# Substitutions in a nanobody against a DUF6922 protein

The target was a DUF6922 domain-containing protein from the Patescibacteria group.

Target sequence: MQQKKIPQKLQSVLWSSGVRKLNSERDKNYIIHQILSYGGLDEILWLFEKYGASQIIKTFTTTAFKDYRKARFYFVKNILLNLEDRDMSELLYVKNIPRDIRP

Starting nanobody, numbered sequentially along the chain: EVQLLESGGGEVQPGGSLRLSCAASGFPFGDYTMHWYRQAPGKQREWVSVIFLPSLTFYASSVKGRFTISRDNAKNTLYLQMSSLRAEDTAVYYCAKYSVDDFDLGVSMYWGQGTLVTVKP

In silico complex, binder last:
């Protein structure tokens, strides 16, 4: 085992957030949600290799973070994490959900 | 320690099929993404496919529709079903797992020793 390459887009997803100041244990909930919400395939791969699926699912399901676009939230929930049957409130995750008030 | 052992390679005629296997140990296999890569003679190693959880998969465009990645987490085994094989698929095939350093975000790959697939001209 030998190689030391960081996915190029990991820096662009996290860099403006002070990547040098981030700690992978202390800031893991932020890092997980940021990459789940905005990361491409390479960043998502890095995330699974860093934390493993069990930790990612734990963070996603137990520490909600209201920063997802609607389509992205459902991709992460149902496709990436295979949580289709899990009852989760999109109001806790999806940014700018319109309120539908009907008579 | 992470160990990956590929098998199932061999010679095949164009249009034929092969199924590759990768036996994995030394890590919680079901929690991690697994990859196939290949290296044709004189070429750089190239990515072929990845599998996340049991149902989510992605493929290189050159193999999409012809190759199917799968896994059996109970047996710690990764598979690549190859069909409609072409001469350009001739390569050594490797299964692979990433490893990420805790402190510098560095990424390493663990590779198996590879299994040779030869598609006769």
């Amino acid at each position: 085992m030998q190689q030391k390459k960081i996915p190029q887009k990991l820096q662009s997803v996290l860099w403006s957030s002070g990547v040098r100041k981030l700690n992978s244990e202390r800031d893991k909930n932020y890092i997980i949600h940021q990459i789940l919400s905005y990361g491409g395939l390479d960043e998502i791969l890095w995330l699974f290799e860093k934390y493993g699926a069990s930790q990612i699912i734990k963070t996603f399901t137990t520490t909600a973070f209201k920063d997802y676009r609607k389509a992205r939230f459902y991709f992460v929930k149902n496709i990436l994490l295979n949580l289709e049957d899990r009852d989760m409130s999109e109001l806790l995750y999806v940014k700018n959900i319109p309120r539908d008030i009907r008579p | 320690e992470v160990q990956l052992l590929e098998s199932g390679g061999g010679e095949v005629q164009p249009g034929g099929s092969l199924r590759l296997s990768c036996a994995a140990s030394g890590f919680p296999f079901g929690d991690y993404t697994m990859h196939w890569y290949r290296q044709a003679p004189g070429k750089q190693r190239e990515w072929v496919s990845v599998i996340f959880l049991p149902s989510l998969t992605f493929y290189a465009s050159s193999v999409k529709g012809r190759f199917t990645i799968s896994r059996d987490n109970a047996k710690n085994t990764l598979y690549l079903q190859m069909s409609s094989l072409r001469a350009e698929d001739t390569a050594v095939y490797y299964c692979a797992k990433y490893s990420v350093d805790d402190f510098d975000l560095g990424v390493s790959m663990y590779w198996g020793q590879g299994t040779l697939v030869t598609v006769k001209p």

All structures and binding effects described here were predicted by computation, and none was measured.

## 1. D102F

Asp102, in the nanobody's CDR3, formed a salt bridge with target Lys50. Its replacement by phenylalanine was disfavored by the calculation, so the starting design remained the template. The mutant could not be placed reliably on the target. A bulky hydrophobic ring may have been a poor match for this charged site.

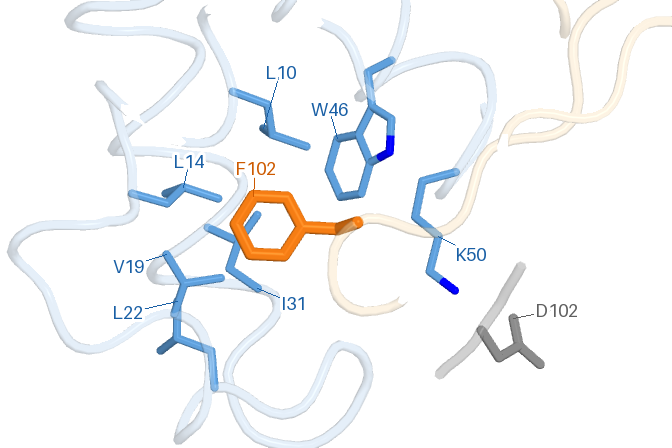
D102F overlaid on the template's pose, with the old side chain in gray, the new one in orange and target residues, including Trp46 and Lys50, in blue. The close-ups each come from a single predicted structure, whose polar contacts are dashed; the text counts only contacts that most of the models share.

## 2. D31V

Valine replaced CDR1 Asp31, which had a backbone-to-backbone hydrogen bond with target Ala53 and also bonded to target Ser54. The substitution was predicted to impair binding. No dependable model of the complex emerged, but valine's side chain cannot accept a hydrogen bond from serine, a plausible cause.

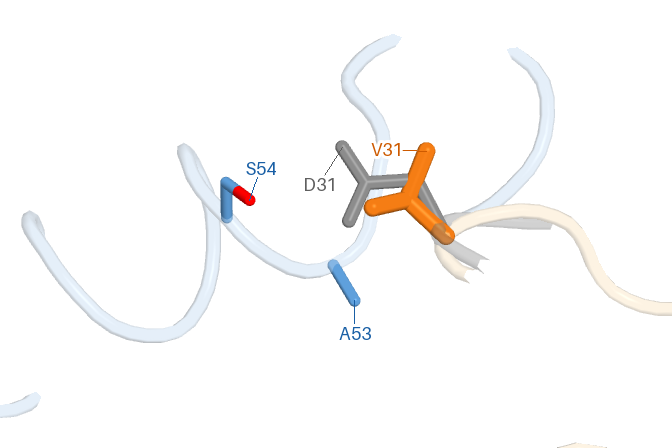
D31V overlaid on the template's pose, beside target Ala53 and Ser54.

## 3. Y98A

Tyr98 in CDR3, which lay against target Glu49, was shortened to alanine. The score was essentially unchanged, and the template was kept. Ala98 still touched Glu49 in a shifted pose, where nanobody Asp102 and Phe103 reached target Lys4 and Gln2, respectively, and nanobody Tyr110 left target Met1. The aromatic ring appeared dispensable.

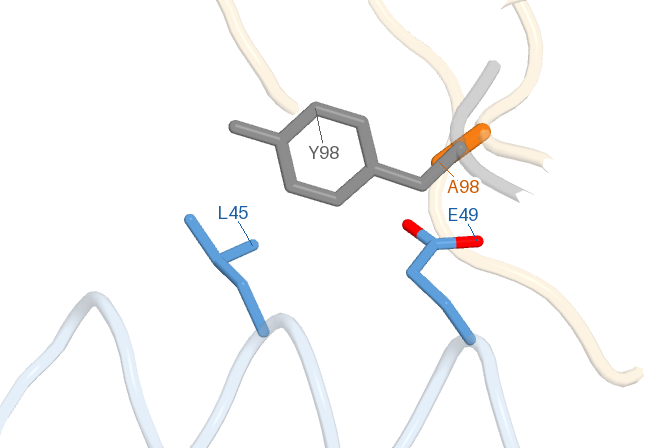
Y98A with target Leu45 and Glu49.

## 4. P54S

Pro54 in CDR2 had no consistent contact with the target and was changed to serine. The modelled interface improved, and this mutant became the template. The new serine only grazed target Asn82, but nanobody Leu53 gained contacts with target Phe48 and Ala53, and nanobody Asp31 also settled against Ala53. Removing proline's backbone constraint may have let nearby residues fit more closely.

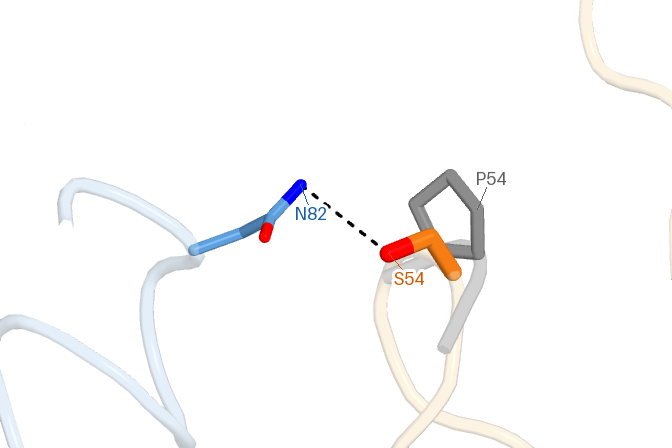
P54S with target Asn82.

## 5. Y98N

Asparagine was introduced in place of nanobody Tyr98, the neighbor of target Glu49. This mutant was far inferior by the score and had no well-defined binding pose. Since alanine had been tolerated in the earlier template, losing the ring seemed an insufficient explanation. A short polar amide may have been partly buried without suitable hydrogen-bond partners.

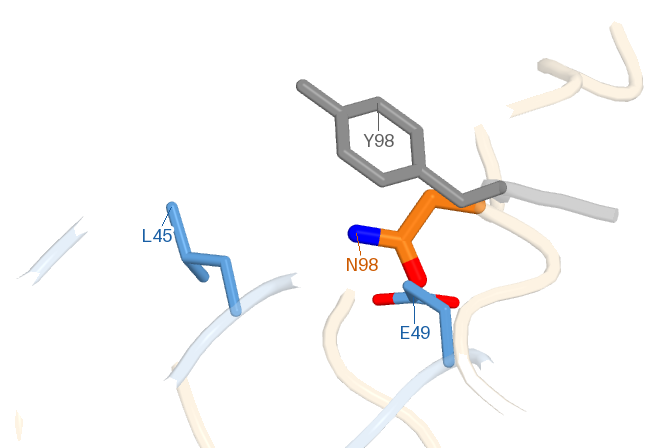
Y98N overlaid on the template's pose, beside target Leu45 and Glu49.

## 6. L56T

Leu56 in CDR2, which rested against target Ile79 and Leu80, was replaced by threonine. The calculation strongly disfavored the substitution, and the mutant's placement was uncertain. Threonine is shorter and more polar than leucine, so it probably covered this hydrophobic stretch of helix poorly.

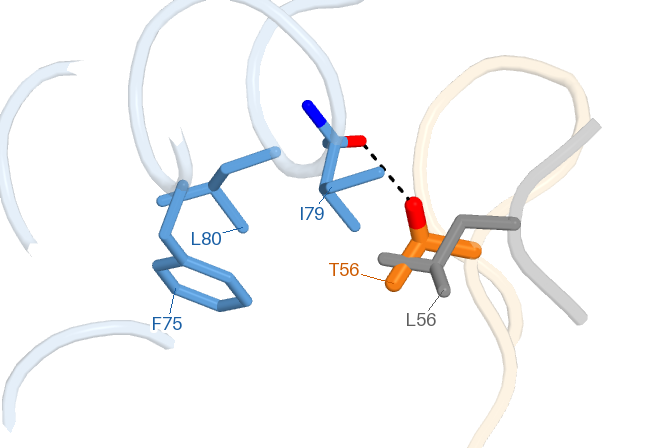
L56T with target Phe75, Ile79 and Leu80.

## 7. Y98R

Arginine took the place of nanobody Tyr98 alongside target Glu49. The substitution was predicted to improve binding greatly and joined P54S in the template. Arg98 kept the packing against Glu49 and added a salt bridge to it. Nanobody Thr33 lost its hydrogen bond to that glutamate, and nanobody Leu56 lost contact with target Leu80, but pairing a long, positive side chain with the carboxylate apparently outweighed those losses.

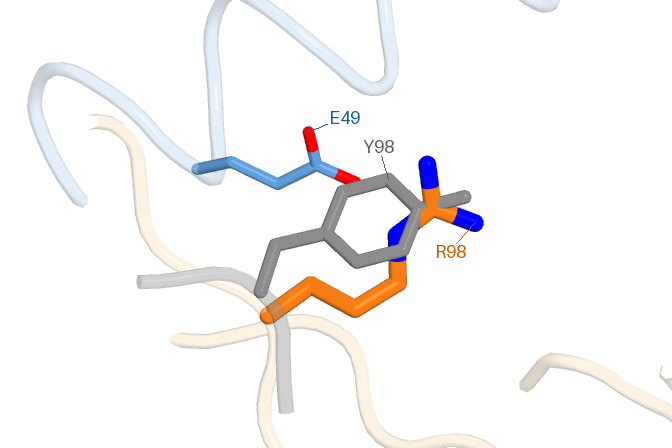
Y98R with target Glu49.

## 8. T33M

Thr33 in CDR1, in contact with target Leu45 and Phe48, was exchanged for methionine. The modelled interface deteriorated sharply, leaving no trustworthy pose. Although methionine generally suits hydrophobic neighbors, its longer side chain may not have fitted so close to the target helix.

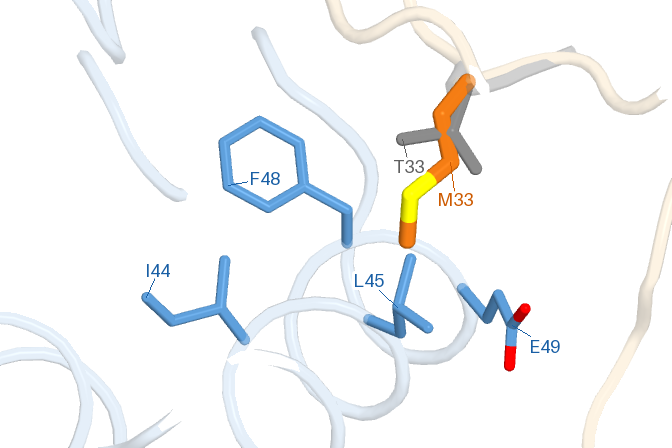
T33M with target Ile44, Leu45, Phe48 and Glu49.

## 9. V100K

Lysine replaced CDR3 Val100, which nestled against target Trp46, Glu49 and Lys50. The mutant was heavily disfavored by the calculation. Lys100 only brushed Glu49 and Lys50, while nanobody Asp102 lost its salt bridge to Lys50 and nanobody Phe103 left target Gln2. The likely costs were the loss of compact hydrophobic packing and the addition of a positive charge near Lys50.

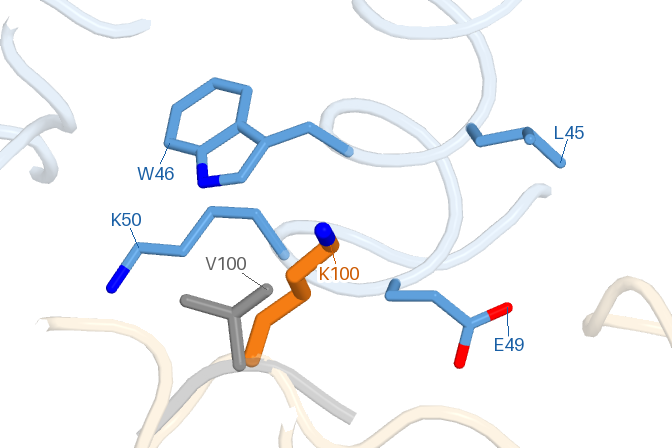
V100K with target Leu45, Trp46, Glu49 and Lys50.

## 10. Y32F

Tyr32 in CDR1, lying against target Gly52, was changed to phenylalanine. The calculation showed no clear preference, so tyrosine stayed. Phe32 made the same contact, which suggested that the ring did the packing and the hydroxyl added little.

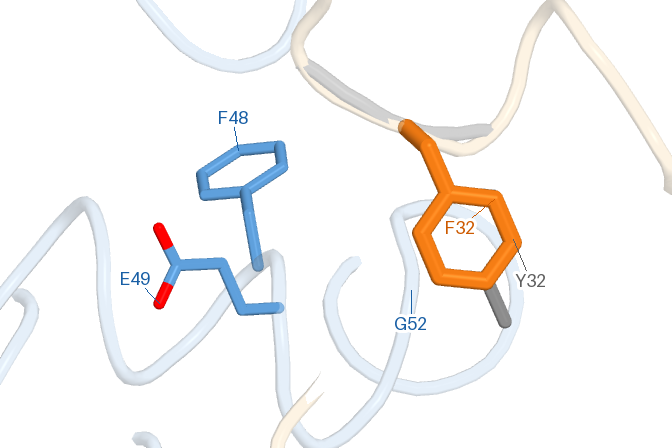
Y32F with target Phe48, Glu49 and Gly52.

## 11. F103L

Leucine was substituted for CDR3 Phe103, which touched target Gln2. Predicted binding stayed about the same, and the template was retained. Leu103 made only glancing contact with target Gln3 and Lys4, and nanobody Asp102 no longer rested against Lys4. These contacts near the start of the target chain seemed to carry little weight.

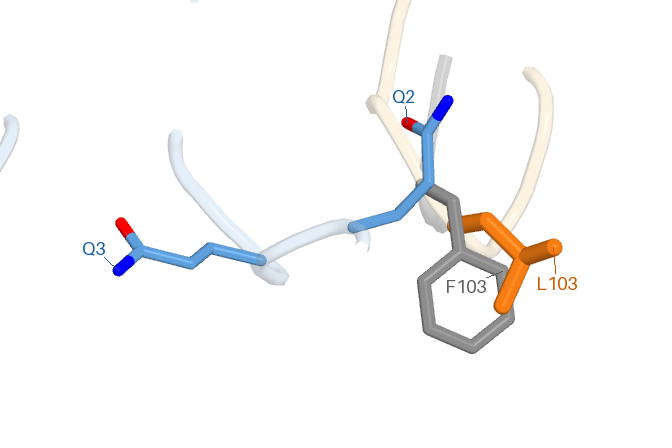
F103L with target Gln2 and Gln3.

## 12. L53H

Leu53 in CDR2, which contacted target Phe48, Ala53 and Leu81, became histidine. The mutant was comparable by the score and was not adopted. His53 kept those contacts, and nanobody Ser54 gained hydrogen bonds to the backbone of target Ile79 and Leu80. Nanobody Leu56, however, lost a contact with target Phe75, so gains and losses may have balanced.

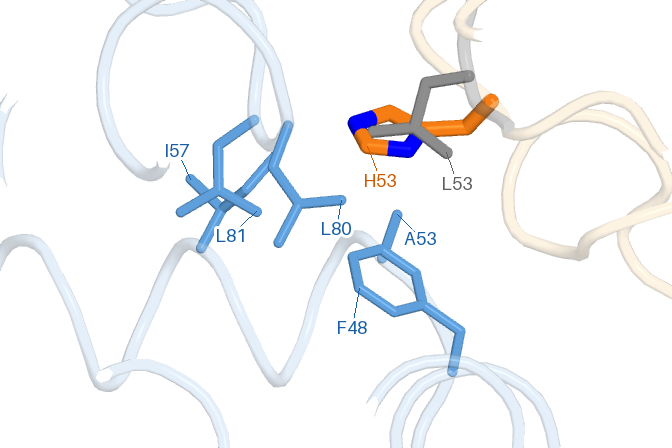
L53H with target Phe48, Ala53, Ile57, Leu80 and Leu81.

## 13. L53V

The same nanobody leucine, set among target Phe48, Ala53 and Leu81, was changed to valine. This was predicted to impair binding severely. Val53 retained only the Ala53 contact, and nanobody Thr33, Leu56 and Asp102 lost their packing against target Leu45, Phe75 and Lys4, respectively. Valine branches close to the backbone, which may have disturbed how the loop, and with it the nanobody, sat on the target.

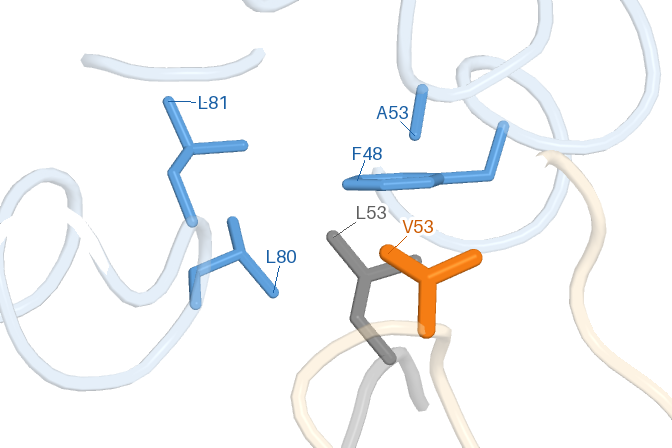
L53V with target Phe48, Ala53, Leu80 and Leu81.

## 14. D31G

Glycine replaced nanobody Asp31, which both touched and hydrogen-bonded to target Ala53 and Ser54. The mutant was inferior by the score. Only the backbone bond to Ala53 survived, suggesting that the aspartate side chain made a useful contribution of its own.

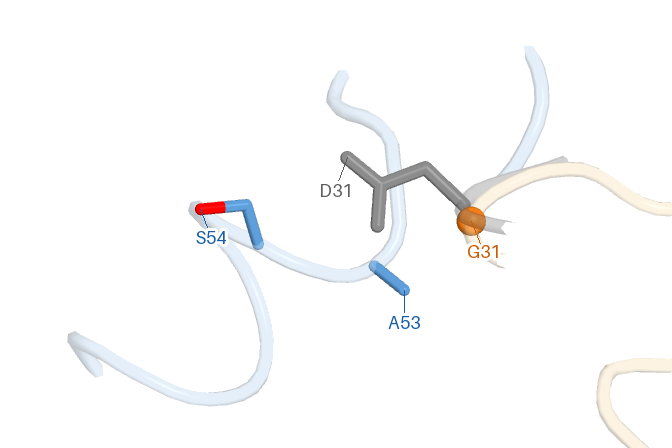
D31G with target Ala53 and Ser54.

## 15. L53P

Proline was placed at nanobody position 53, where leucine met target Phe48, Ala53 and Leu81. The calculation favored this substitution, and it was carried into the template. Pro53 kept the Phe48 and Ala53 contacts but not Leu81, and nanobody Asp31 lost its packing against Ala53. Meanwhile, nanobody Ser54 gained hydrogen bonds to the backbone of target Ile79 and Leu80. Those bonds had also appeared with histidine without a net gain, so proline may have helped further by holding the loop in a suitable shape.

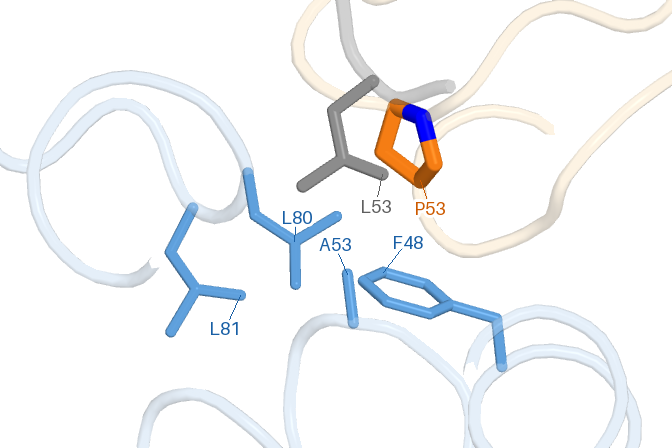
L53P with target Phe48, Ala53, Leu80 and Leu81.

## 16. V107I

Val107 in CDR3, only just within reach of target Glu49, was enlarged to isoleucine. The modelled interface was about as good as before, and valine was kept. Ile107 skimmed target Trp46 and Glu49. Nanobody Leu105 gained contact with target Ile6 and a backbone hydrogen bond to Trp46, while nanobody Asp102 lost a salt bridge to target Lys4. The loop seemed to trade interactions of similar value.

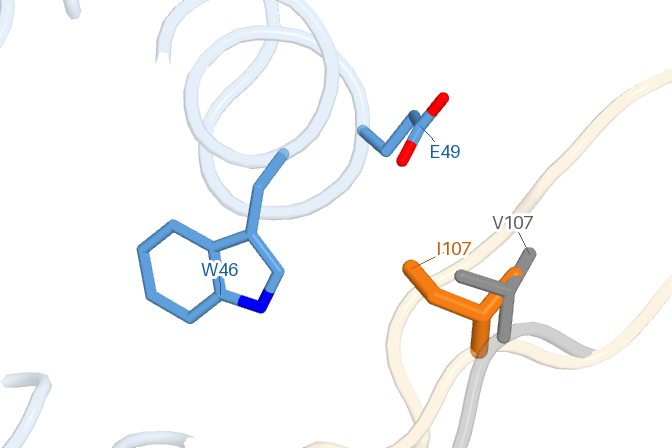
V107I with target Trp46 and Glu49.

## 17. D31Y

Tyrosine replaced nanobody Asp31, which hydrogen-bonded to the backbone of target Ala53 and to both the side chain and backbone of target Ser54. The modelled interface deteriorated. Tyr31 kept the Ala53 bond and still touched the serine, but no longer bonded to it, and nanobody Asp102 lost its salt bridge to target Lys4. Together with the valine and glycine mutants, this pointed to a preference for a small hydrogen-bond acceptor here.

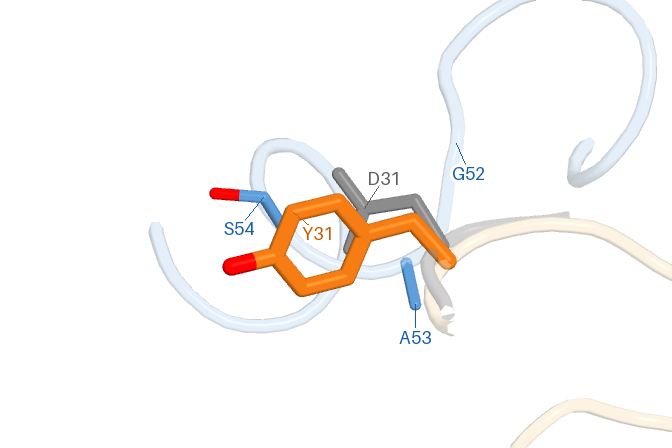
D31Y with target Gly52, Ala53 and Ser54.

## 18. R98E

Nanobody Arg98, which lay along target Glu49 and formed a salt bridge with it, was switched to glutamate. The charge reversal was predicted to impair binding markedly, and no reliable complex was obtained. It probably turned an attraction into repulsion between neighboring carboxylates.

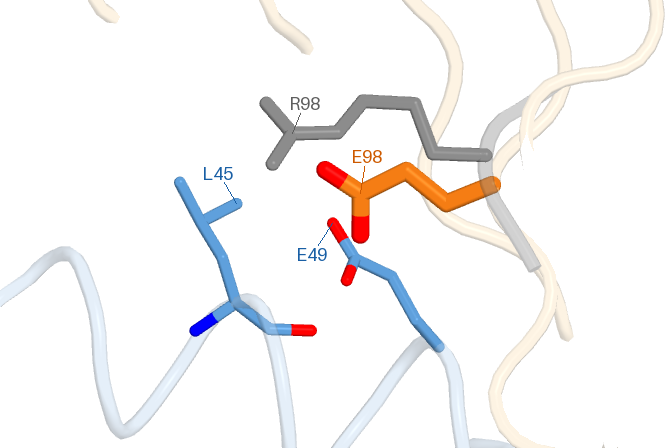
R98E overlaid on the template's pose, beside target Leu45 and Glu49.

## 19. D102G

Glycine was substituted for nanobody Asp102, which leaned on target Lys4, formed salt bridges with Lys4 and Lys50, and shared a backbone hydrogen bond with target Lys5. The score hardly moved, and the template stood. Gly102 had no persistent target contact, so the contacts alone did not explain the result. Exposed salt bridges often yield little net benefit, and the earlier phenylalanine penalty more likely reflected the added ring than the missing charge.

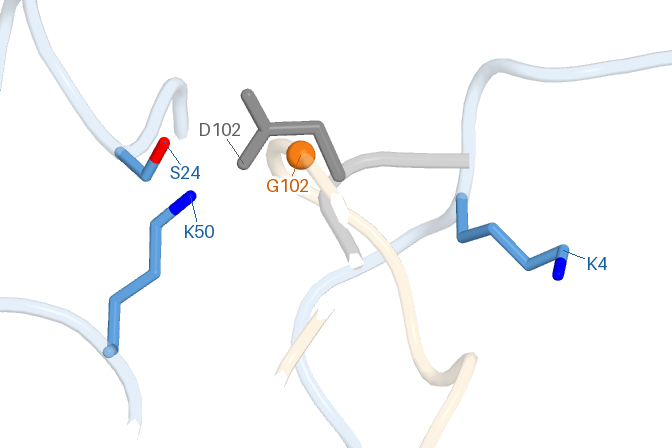
D102G with target Lys4, Ser24 and Lys50.

## The final design and what the predictions favored

The best design combined L53P, P54S and Y98R. It was far superior to the starting nanobody by the score, and its interface was predicted with confidence.

Final sequence: EVQLLESGGGEVQPGGSLRLSCAASGFPFGDYTMHWYRQAPGKQREWVSVIFPSSLTFYASSVKGRFTISRDNAKNTLYLQMSSLRAEDTAVYYCAKRSVDDFDLGVSMYWGQGTLVTVKP

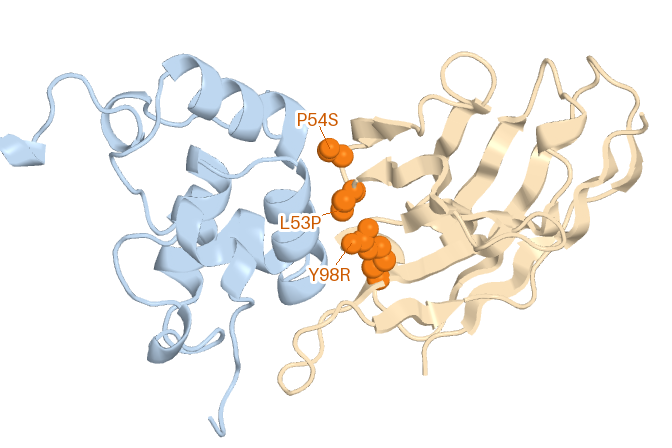
The final complex, with the target in pale blue, the nanobody in pale orange and the L53P, P54S and Y98R side chains as orange spheres.

The predictions favored a binder that covered the target's hydrophobic helical surface and supplied a positive partner for target Glu49. Nanobody Arg98 filled the latter role, whereas asparagine and glutamate there were strongly disfavored. The packing called for a compact Thr33 against target Leu45 and Phe48, a hydrophobic Leu56 against target Ile79, and a small nonpolar Val100 against target Trp46 and Lys50. Nanobody Phe52 and Phe58 covered the patch around target Leu41, although neither was varied.

In CDR2, the calculations preferred Pro53 followed by Ser54, a pair that combined contact with target Phe48 and hydrogen bonds to the target backbone. In CDR1, they preferred Asp31 as the partner of target Ser54. Nanobody positions 32, 103 and 107 tolerated conservative substitutions, and position 102 accepted glycine despite the contacts lost.

The predictions argued against a longer side chain at nanobody position 33, valine at 53, a short polar residue at 56, a positive charge at 100, a bulky aromatic ring at 102, and giving up the side-chain hydrogen bonding at 31.